Biochemist: A tryptophan on one of the target's strands lies at this site, along with a helix and some loops. The target is an LLM class flavin-dependent oxidoreductase from Mycobacteriales, and the binder is a nanobody.

The target sequence is: MAKTSTGLRFPAKVGVWWNSEPWPIREAQAIAKDIEAMGFGSLFMPEGGGKDALIESAAFLAATDRLVVGTGIANIHFRIPLPAETGARTLAALYLGRFVLGLGVSHAPTWSRCSKVRTASR

The starting nanobody is: QVQLQESGGGLVQAGGSLRLSCAASGNIDSSYWVGWYRQAPGKEREFVAGIYGDIIRYADSVKGRFTISRDNAKNTVYLQMNSLKPEDTAVYYCAALSFELNERYWGQGTQVTVSS

The predicted pose of the binder on its target:
């Protein structure tokens, strides 16, 4: 896969993958704030149909100051390409260097689970 | 299922010390993030200190004064609080968070009051 360097500004090398879907959005925002306070540099979440991944990303970005937030992954079947692209561009513009769009099918990502320390790398 | 019980709070004069304990009734291993949080009246809960495996983090306001530690044999996490200030007055909560199990547990809290 081609390396993409889009000016992401990770505040720390270690990040978290977390299945936020079962959590009410206000509690998930509080946990995102706690993840940042704990010193993690990034938070990635899945999309299995319980919440819209782009809207939830916006909520996490709004609740945090430096945390990089991304989809790992957004389901390609839940929106056609134009809204996916414009939504991602809107978040990237609003939160410079802090948003990552990962795309795929409705399977859980194969990278580290939220309980494991993960070095941010792209 | 995990239950958390804090102890060790109380009234202490500024400059004094207290040690808080967070005893867990269920198995909490190195895969749990265990943290101390505090909430003063009329304020939002704030992070104080946390431990996850070998990773230890402190809020800037307590660095150098507070020390978090874990005793795995006793299934207990401690917060040693030295050089206490009136602004440290709050209810202190212990929390355990597992991202893998998607669970968060809170204790009932213990009051710390620092008089000037």
């Amino acid at each position: 896969m081609a390396k993409t360097s889009t000016g992401l500004r990770f505040p720390a090398k270690v990040g978290v993958w977390w299945n936020s879907e079962p959590w009410p959005i206000r509690e998930a925002q509080a946990i995102a704030k706690d993840i940042e306070a704990m010193g993690f540099g990034s938070l990635f979440m899945p999309e299995g149909g319980g919440k819209d991944a782009l809207i939830e990303s916006a909520a996490f970005l709004a609740a945090t100051d430096r945390l990089v937030v991304g989809t790992g992954i957004a389901n390609i079947h839940f929106r056609i390409p134009l809204p996916a692209e414009t939504g991602a561009r809107t978040l990237a513009a609003l939160y410079l260097g802090r948003f990552v769009l990962g795309l795929g099918v409705s399977h859980a990502p194969t990278w580290s689970r939220c309980s494991k320390v993960r070095t941010a790398s792209r | 299922q995990v239950q958390l019980q804090e102890s060790g709070g109380g009234l202490v004069q500024a400059g004094g010390s207290l040690r808080l304990s967070c005893a867990a009734s269920g198995n909490i291993d190195s895969s749990y993030w265990v943290g101390w949080y505090r909430q003063a009246p009329g304020k939002e809960r704030e992070f104080v200190a946390g431990i996850y495996g070998d990773i230890i983090r402190y809020a800037d306001s307590v660095k150098g004064r507070f020390t978090i530690s874990r005793d795995n044999a006793k299934n207990t996490v401690y917060l040693q609080m030295n050089s206490l200030k009136p602004e440290d007055t709050a209810v202190y909560y212990c929390a355990a968070l597992s991202f893998e199990l998607n669970e968060r547990y809170w204790g009932q809290g213990t009051q710390v009051t620092v008089s000037s």

How do they meet?

Structural biologist: All structures here are computed, and every statement about binding is a prediction from scoring a modelled interface, not a measurement. Numbering is sequential along each chain, with no antibody scheme.

That tryptophan is target W18. In the binder's CDR3, F99 rests against it, N102 hydrogen-bonds to it, and R104 forms a salt bridge with target D34. Binder W33 in CDR1 and R57 in CDR2 meet target M38, while framework Y37 and F47 lie against the same helix.

Biochemist: What does F to L at position 99 do?

Structural biologist: It is a predicted gain, and the mutant becomes the incumbent. The phenylalanine touches target V16, W18, I35 and C114, of which leucine keeps W18 and I35. Elsewhere, binder I55 reaches target F40 and binder N102 reaches target P22. A smaller hydrophobic side chain may let the surrounding interface settle closer.

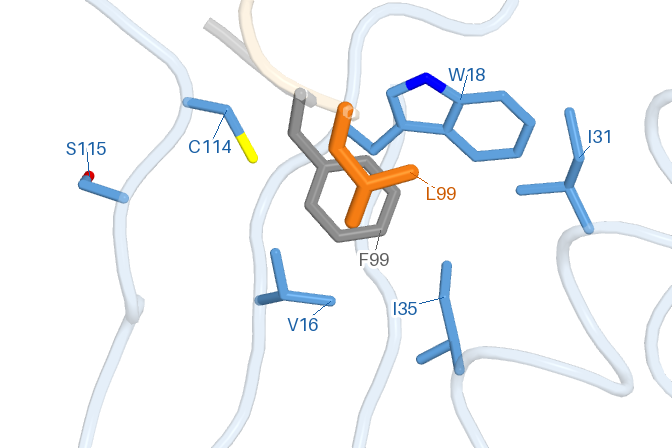
F to L at position 99, with the old side chain gray, the new one orange, and target residues including V16, W18, I35 and C114 blue. Here and below, any dashes link polar atoms that lie close in one sampled model; the discussion ignores those that don't recur across predictions.

Biochemist: With that leucine kept, what about I to R at position 55?

Structural biologist: This mutant scores above the incumbent and replaces it. In CDR2, isoleucine lies against target F40. Arginine preserves that contact, leans on target M38 and hydrogen-bonds to its backbone. Backbone carbonyls near a helix end often lack partners, so a long hydrogen-bond donor plausibly suits the spot, although binder R57 gives up its own bond to that backbone.

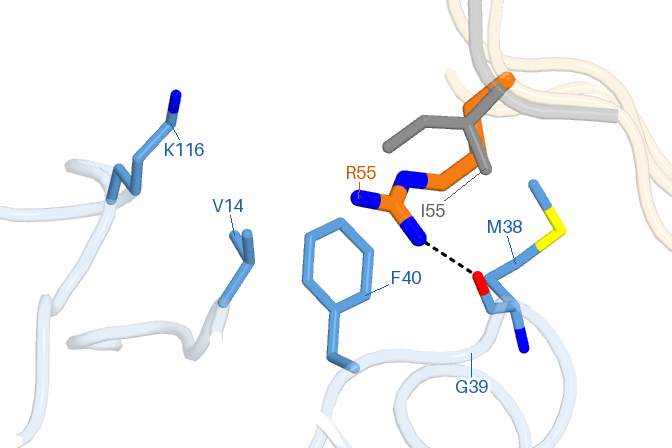
I to R at position 55, beside target M38, G39 and F40.

Biochemist: And R to W at position 55?

Structural biologist: That is predicted to weaken binding, so arginine stays. Tryptophan still bonds to the target M38 backbone and touches F40, but trades packing on M38 for V14. Binder Y52 also loses target F40, which suggests that the bulky ring disturbs its neighbour.

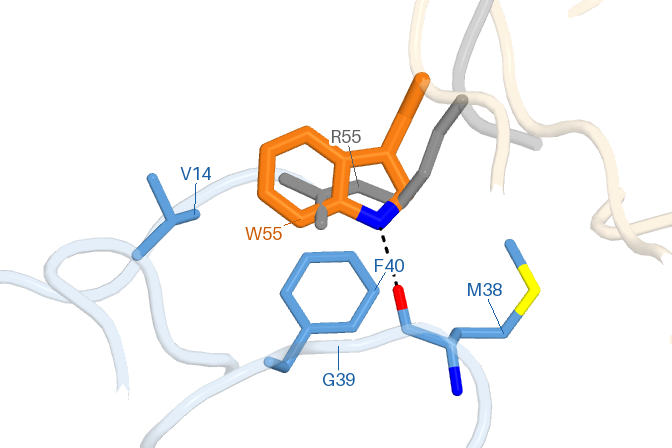
R to W at position 55, with target V14, M38 and F40.

Biochemist: How does L to F at position 97 fare?

Structural biologist: It scores about level with the incumbent and is not adopted. This CDR3 leucine sits against target I31, and phenylalanine reaches W18 as well. The pose shifts, with binder W33 moving from target I35 and F40 to D34 and A37. The gains and losses may simply cancel.

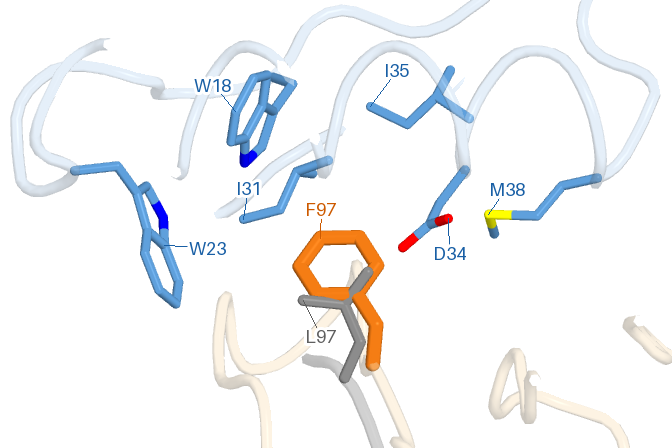
L to F at position 97, near target W18, I31 and I35.

Biochemist: What about L to R at position 97?

Structural biologist: It is a large predicted loss. No reliable pose emerges, so I cannot describe new contacts. Leucine faces the nonpolar target I31, and my inference is that a charge is costly to bury there.

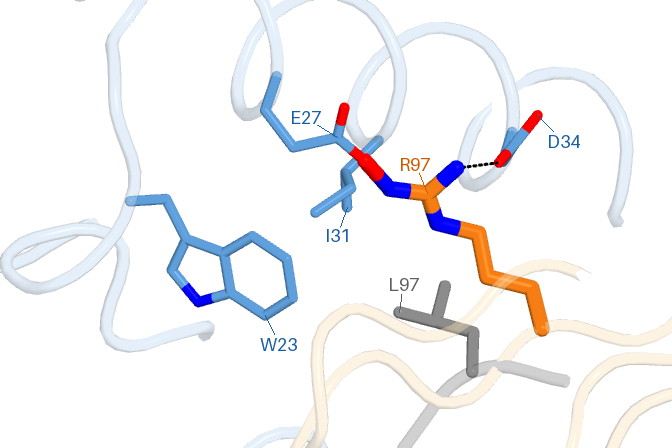
L to R at position 97, with target W23, E27, I31 and D34.

Biochemist: What happens with E to K at position 103?

Structural biologist: The mutant is superior by the score and becomes the incumbent. Either side chain at this CDR3 position only grazes target W23. Elsewhere, binder W33 exchanges target I35 and F40 for D34 and A37, binder Y52 gains target M38, and binder F47 leaves target A37. The same rearrangement brings no gain with phenylalanine at 97, so the contacts do not explain this result. A longer-range effect of reversing the charge is possible.

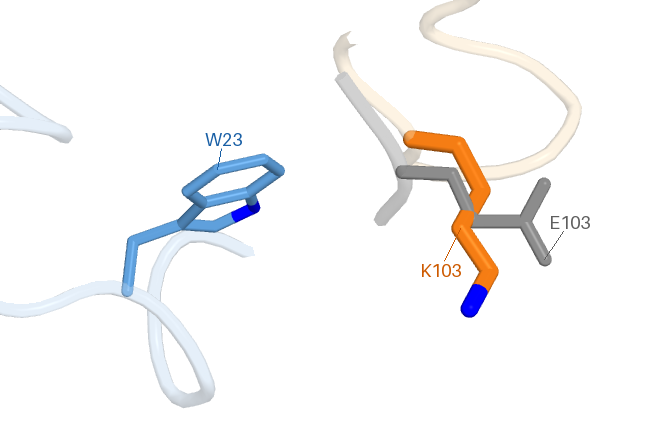
E to K at position 103, beside target W23.

Biochemist: And Y to F at position 52?

Structural biologist: It scores below the incumbent. Both rings at this CDR2 position rest on target M38 and F40, so removing the hydroxyl has no obvious local cost. The losses appear in CDR3, where binder E100 parts from target C114 and binder N102 stops packing against target W23 and R113. How the effect travels there is unclear.

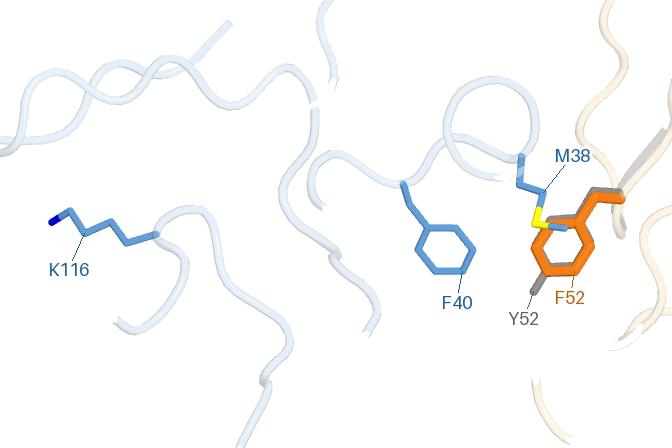
Y to F at position 52, with target M38, F40 and K116.

Biochemist: What comes of R to N at position 57?

Structural biologist: A predicted loss. In the incumbent, arginine lies against target A37 and hydrogen-bonds to its backbone. Asparagine keeps the bond but packs against M38 instead, and the pose shifts, taking binder Y52 off target M38. Perhaps the shorter side chain can make that bond only if the binder moves.

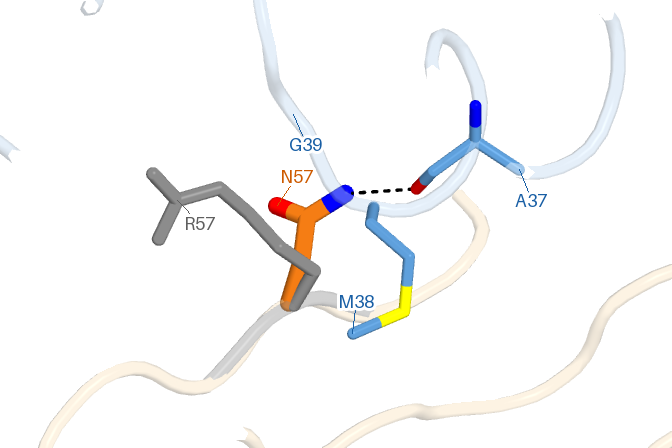
R to N at position 57, near target A37, M38 and G39, with the old binder laid onto the new pose.

Biochemist: And R to F at position 57?

Structural biologist: That mutant is inferior by the score. Phenylalanine retains the packing on target A37, but its ring cannot donate the hydrogen bond. Taken with asparagine, this suggests that the position benefits from both reach and a donor, which arginine combines.

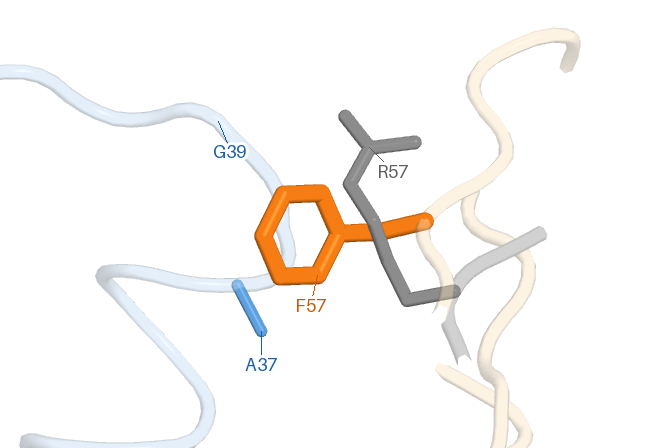
R to F at position 57, beside target A37 and G39.

Biochemist: How about N to V at position 102?

Structural biologist: It is predicted to weaken binding greatly. Asparagine hydrogen-bonds to target W18, W23 and the N19 backbone, and nestles against W23 and R113. Valine keeps only the packing on W23, and binder L99 and E100 both lose target C114. An amide can donate and accept hydrogen bonds, which probably matters more here than valine's similar size.

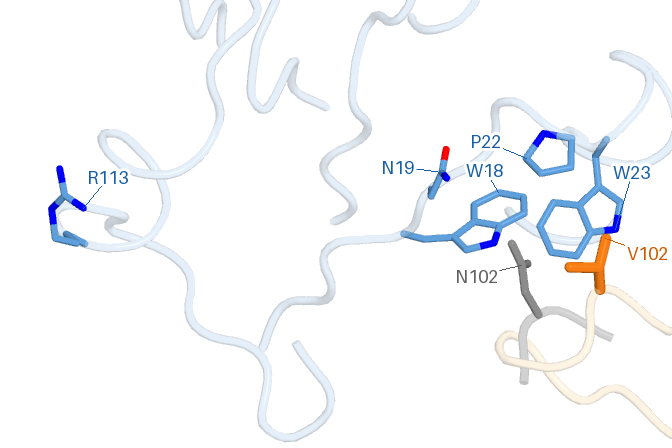
N to V at position 102, among target W18, N19, W23 and R113.

Biochemist: What does Y to D at position 52 give?

Structural biologist: Roughly a tie, so tyrosine remains. Aspartate gives up the ring's contacts with target M38 and F40 and forms a salt bridge with target K116, while binder W33 picks up target I35 and F40. These new interactions seem to compensate for the missing ring.

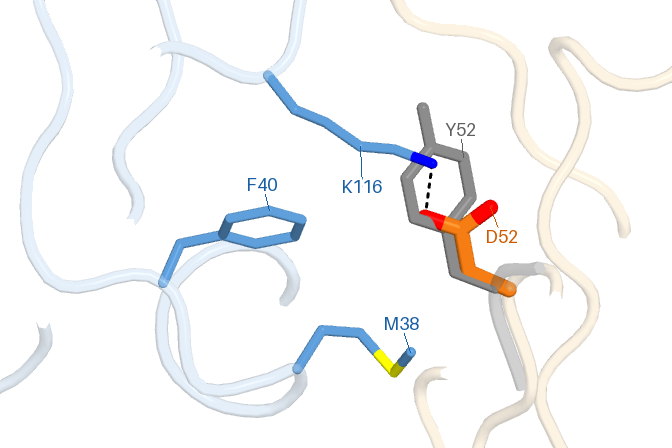
Y to D at position 52, near target M38, F40 and K116, with the old binder laid onto the new pose.

Biochemist: And R to Y at position 104?

Structural biologist: It scores far below the incumbent. Arginine runs along target W23 and I31 and pairs its charge with D34, whereas tyrosine holds only I31. The pose shifts, and other CDR3 residues lose target C114 and R113. The salt bridge likely helps anchor the loop, though this substitution removes packing as well as charge.

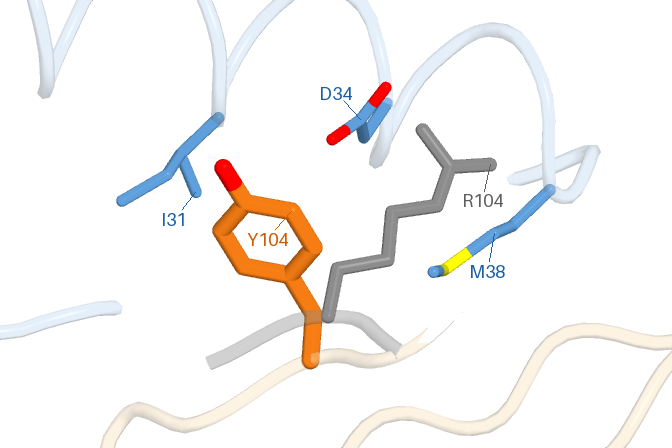
R to Y at position 104, near target I31, D34 and M38, with the old binder laid onto the new pose.

Biochemist: What about L to P at position 97?

Structural biologist: The predicted loss is large. The nanobody adopts a different pose, with proline against target V16 and W18 instead of I31. Proline restricts the backbone and lacks an amide hydrogen, so it may distort the base of CDR3.

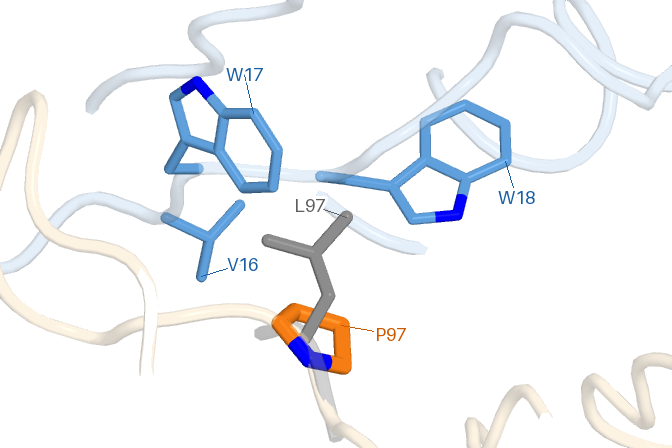
L to P at position 97, near target V16, W17 and W18, with the old binder laid onto the new pose.

Biochemist: How does L to W at position 99 compare?

Structural biologist: It is far inferior by the score. In the incumbent, leucine touches target W18, I35, M38 and C114. Tryptophan retains just W18 and I35, the pose shifts, and binder E100 and N102 lose target C114 and R113, respectively. Since leucine also outscores phenylalanine, this hydrophobic patch appears to have limited room for rings.

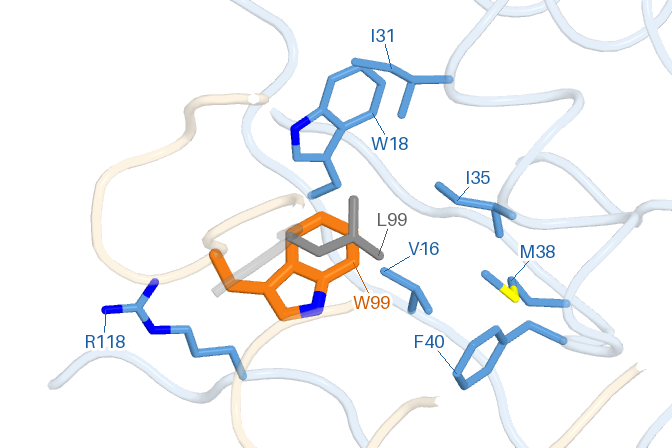
L to W at position 99, among target V16, W18, I35 and M38.

Biochemist: And N to I at position 102?

Structural biologist: This mutant falls far below the incumbent in score, and its placement is too uncertain to read contacts from. Like valine, isoleucine has no polar group to replace asparagine's bonds to target W18, W23 and N19, which is the likely cause.

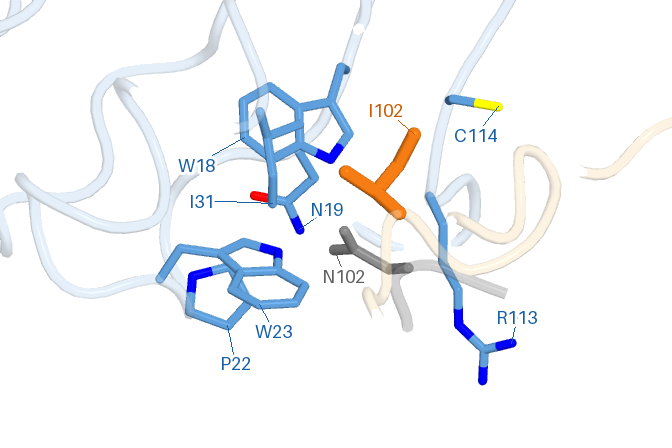
N to I at position 102, near target W18, N19 and W23, with the mutant laid onto the earlier design's pose.

Biochemist: What about L to V at position 97?

Structural biologist: It is predicted to weaken binding. Valine still touches target I31, but binder Y52 and L99 lose target M38, while framework Y37 and F47 gain contacts along the helix. The shorter side chain may fill the space less well and alter how its neighbours sit.

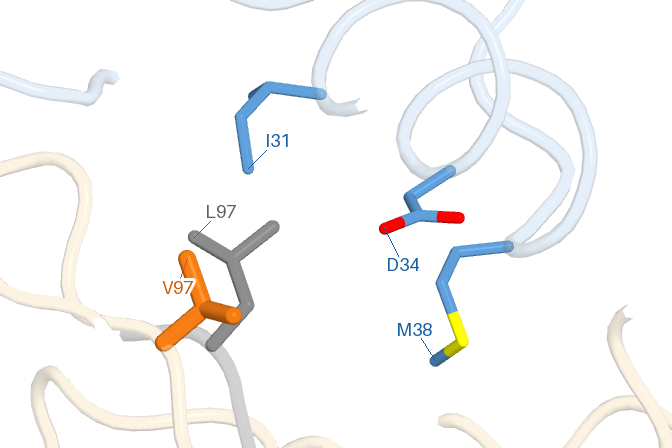
L to V at position 97, with target I31, D34 and M38.

Biochemist: And R to Y at position 55?

Structural biologist: That is a large predicted loss. In the incumbent, arginine now only brushes target M38 and G39. Tyrosine presses against both, adds F40 and hydrogen-bonds to the G39 backbone. Yet the pose shifts, binder W33 leaves target D34 and A37, and binder Y52 leaves target M38. Richer local contact may come at the expense of the wider fit.

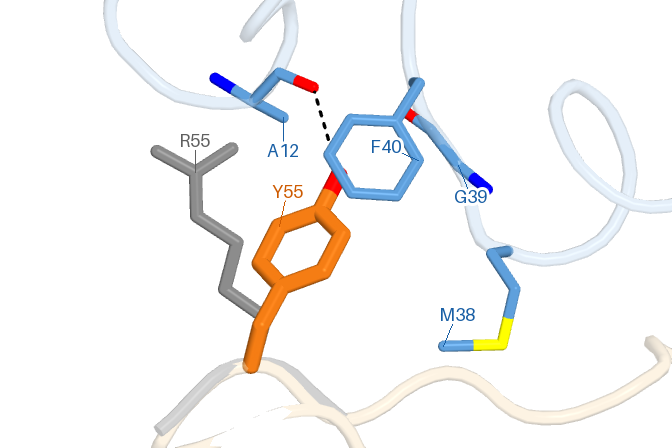
R to Y at position 55, near target M38, G39 and F40, with the old binder laid onto the new pose.

Biochemist: Which design is best overall?

Structural biologist: The one carrying F to L at position 99, I to R at position 55 and E to K at position 103. It scores far above the start, and its interface is predicted with confidence.

Its sequence is: QVQLQESGGGLVQAGGSLRLSCAASGNIDSSYWVGWYRQAPGKEREFVAGIYGDRIRYADSVKGRFTISRDNAKNTVYLQMNSLKPEDTAVYYCAALSLELNKRYWGQGTQVTVSS

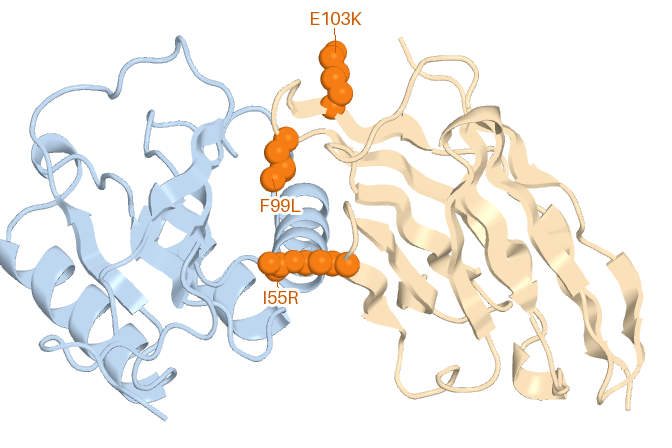
The whole final complex, with the target pale blue, the binder pale orange and the side chains that differ from the start as orange spheres.

Biochemist: So what does this target want from a binder?

Structural biologist: The predictions favor a CDR3 that combines specific polar contacts with moderately sized hydrophobic ones. That means asparagine at 102 for target W18, W23 and the N19 backbone, arginine at 104 for target D34, and leucine at 99 against target W18 and I35. Leucine at 97 suits target I31, with phenylalanine tolerated. Lysine is preferred to glutamate at 103, for reasons the contacts leave open.

Along the target helix, binder W33 covers D34, A37 and M38, and binder Y37 hydrogen-bonds to D34, though no substitution tests either. Near the helix end, the predictions favor long, flexible arginines at 55 and 57. Position 52 accepts either tyrosine against target M38 and F40 or aspartate paired with target K116.

They disfavor aromatic rings at 55, 57, 99 and 104, phenylalanine at 52, asparagine at 57, arginine, proline or valine at 97, and nonpolar replacements for the amide at 102.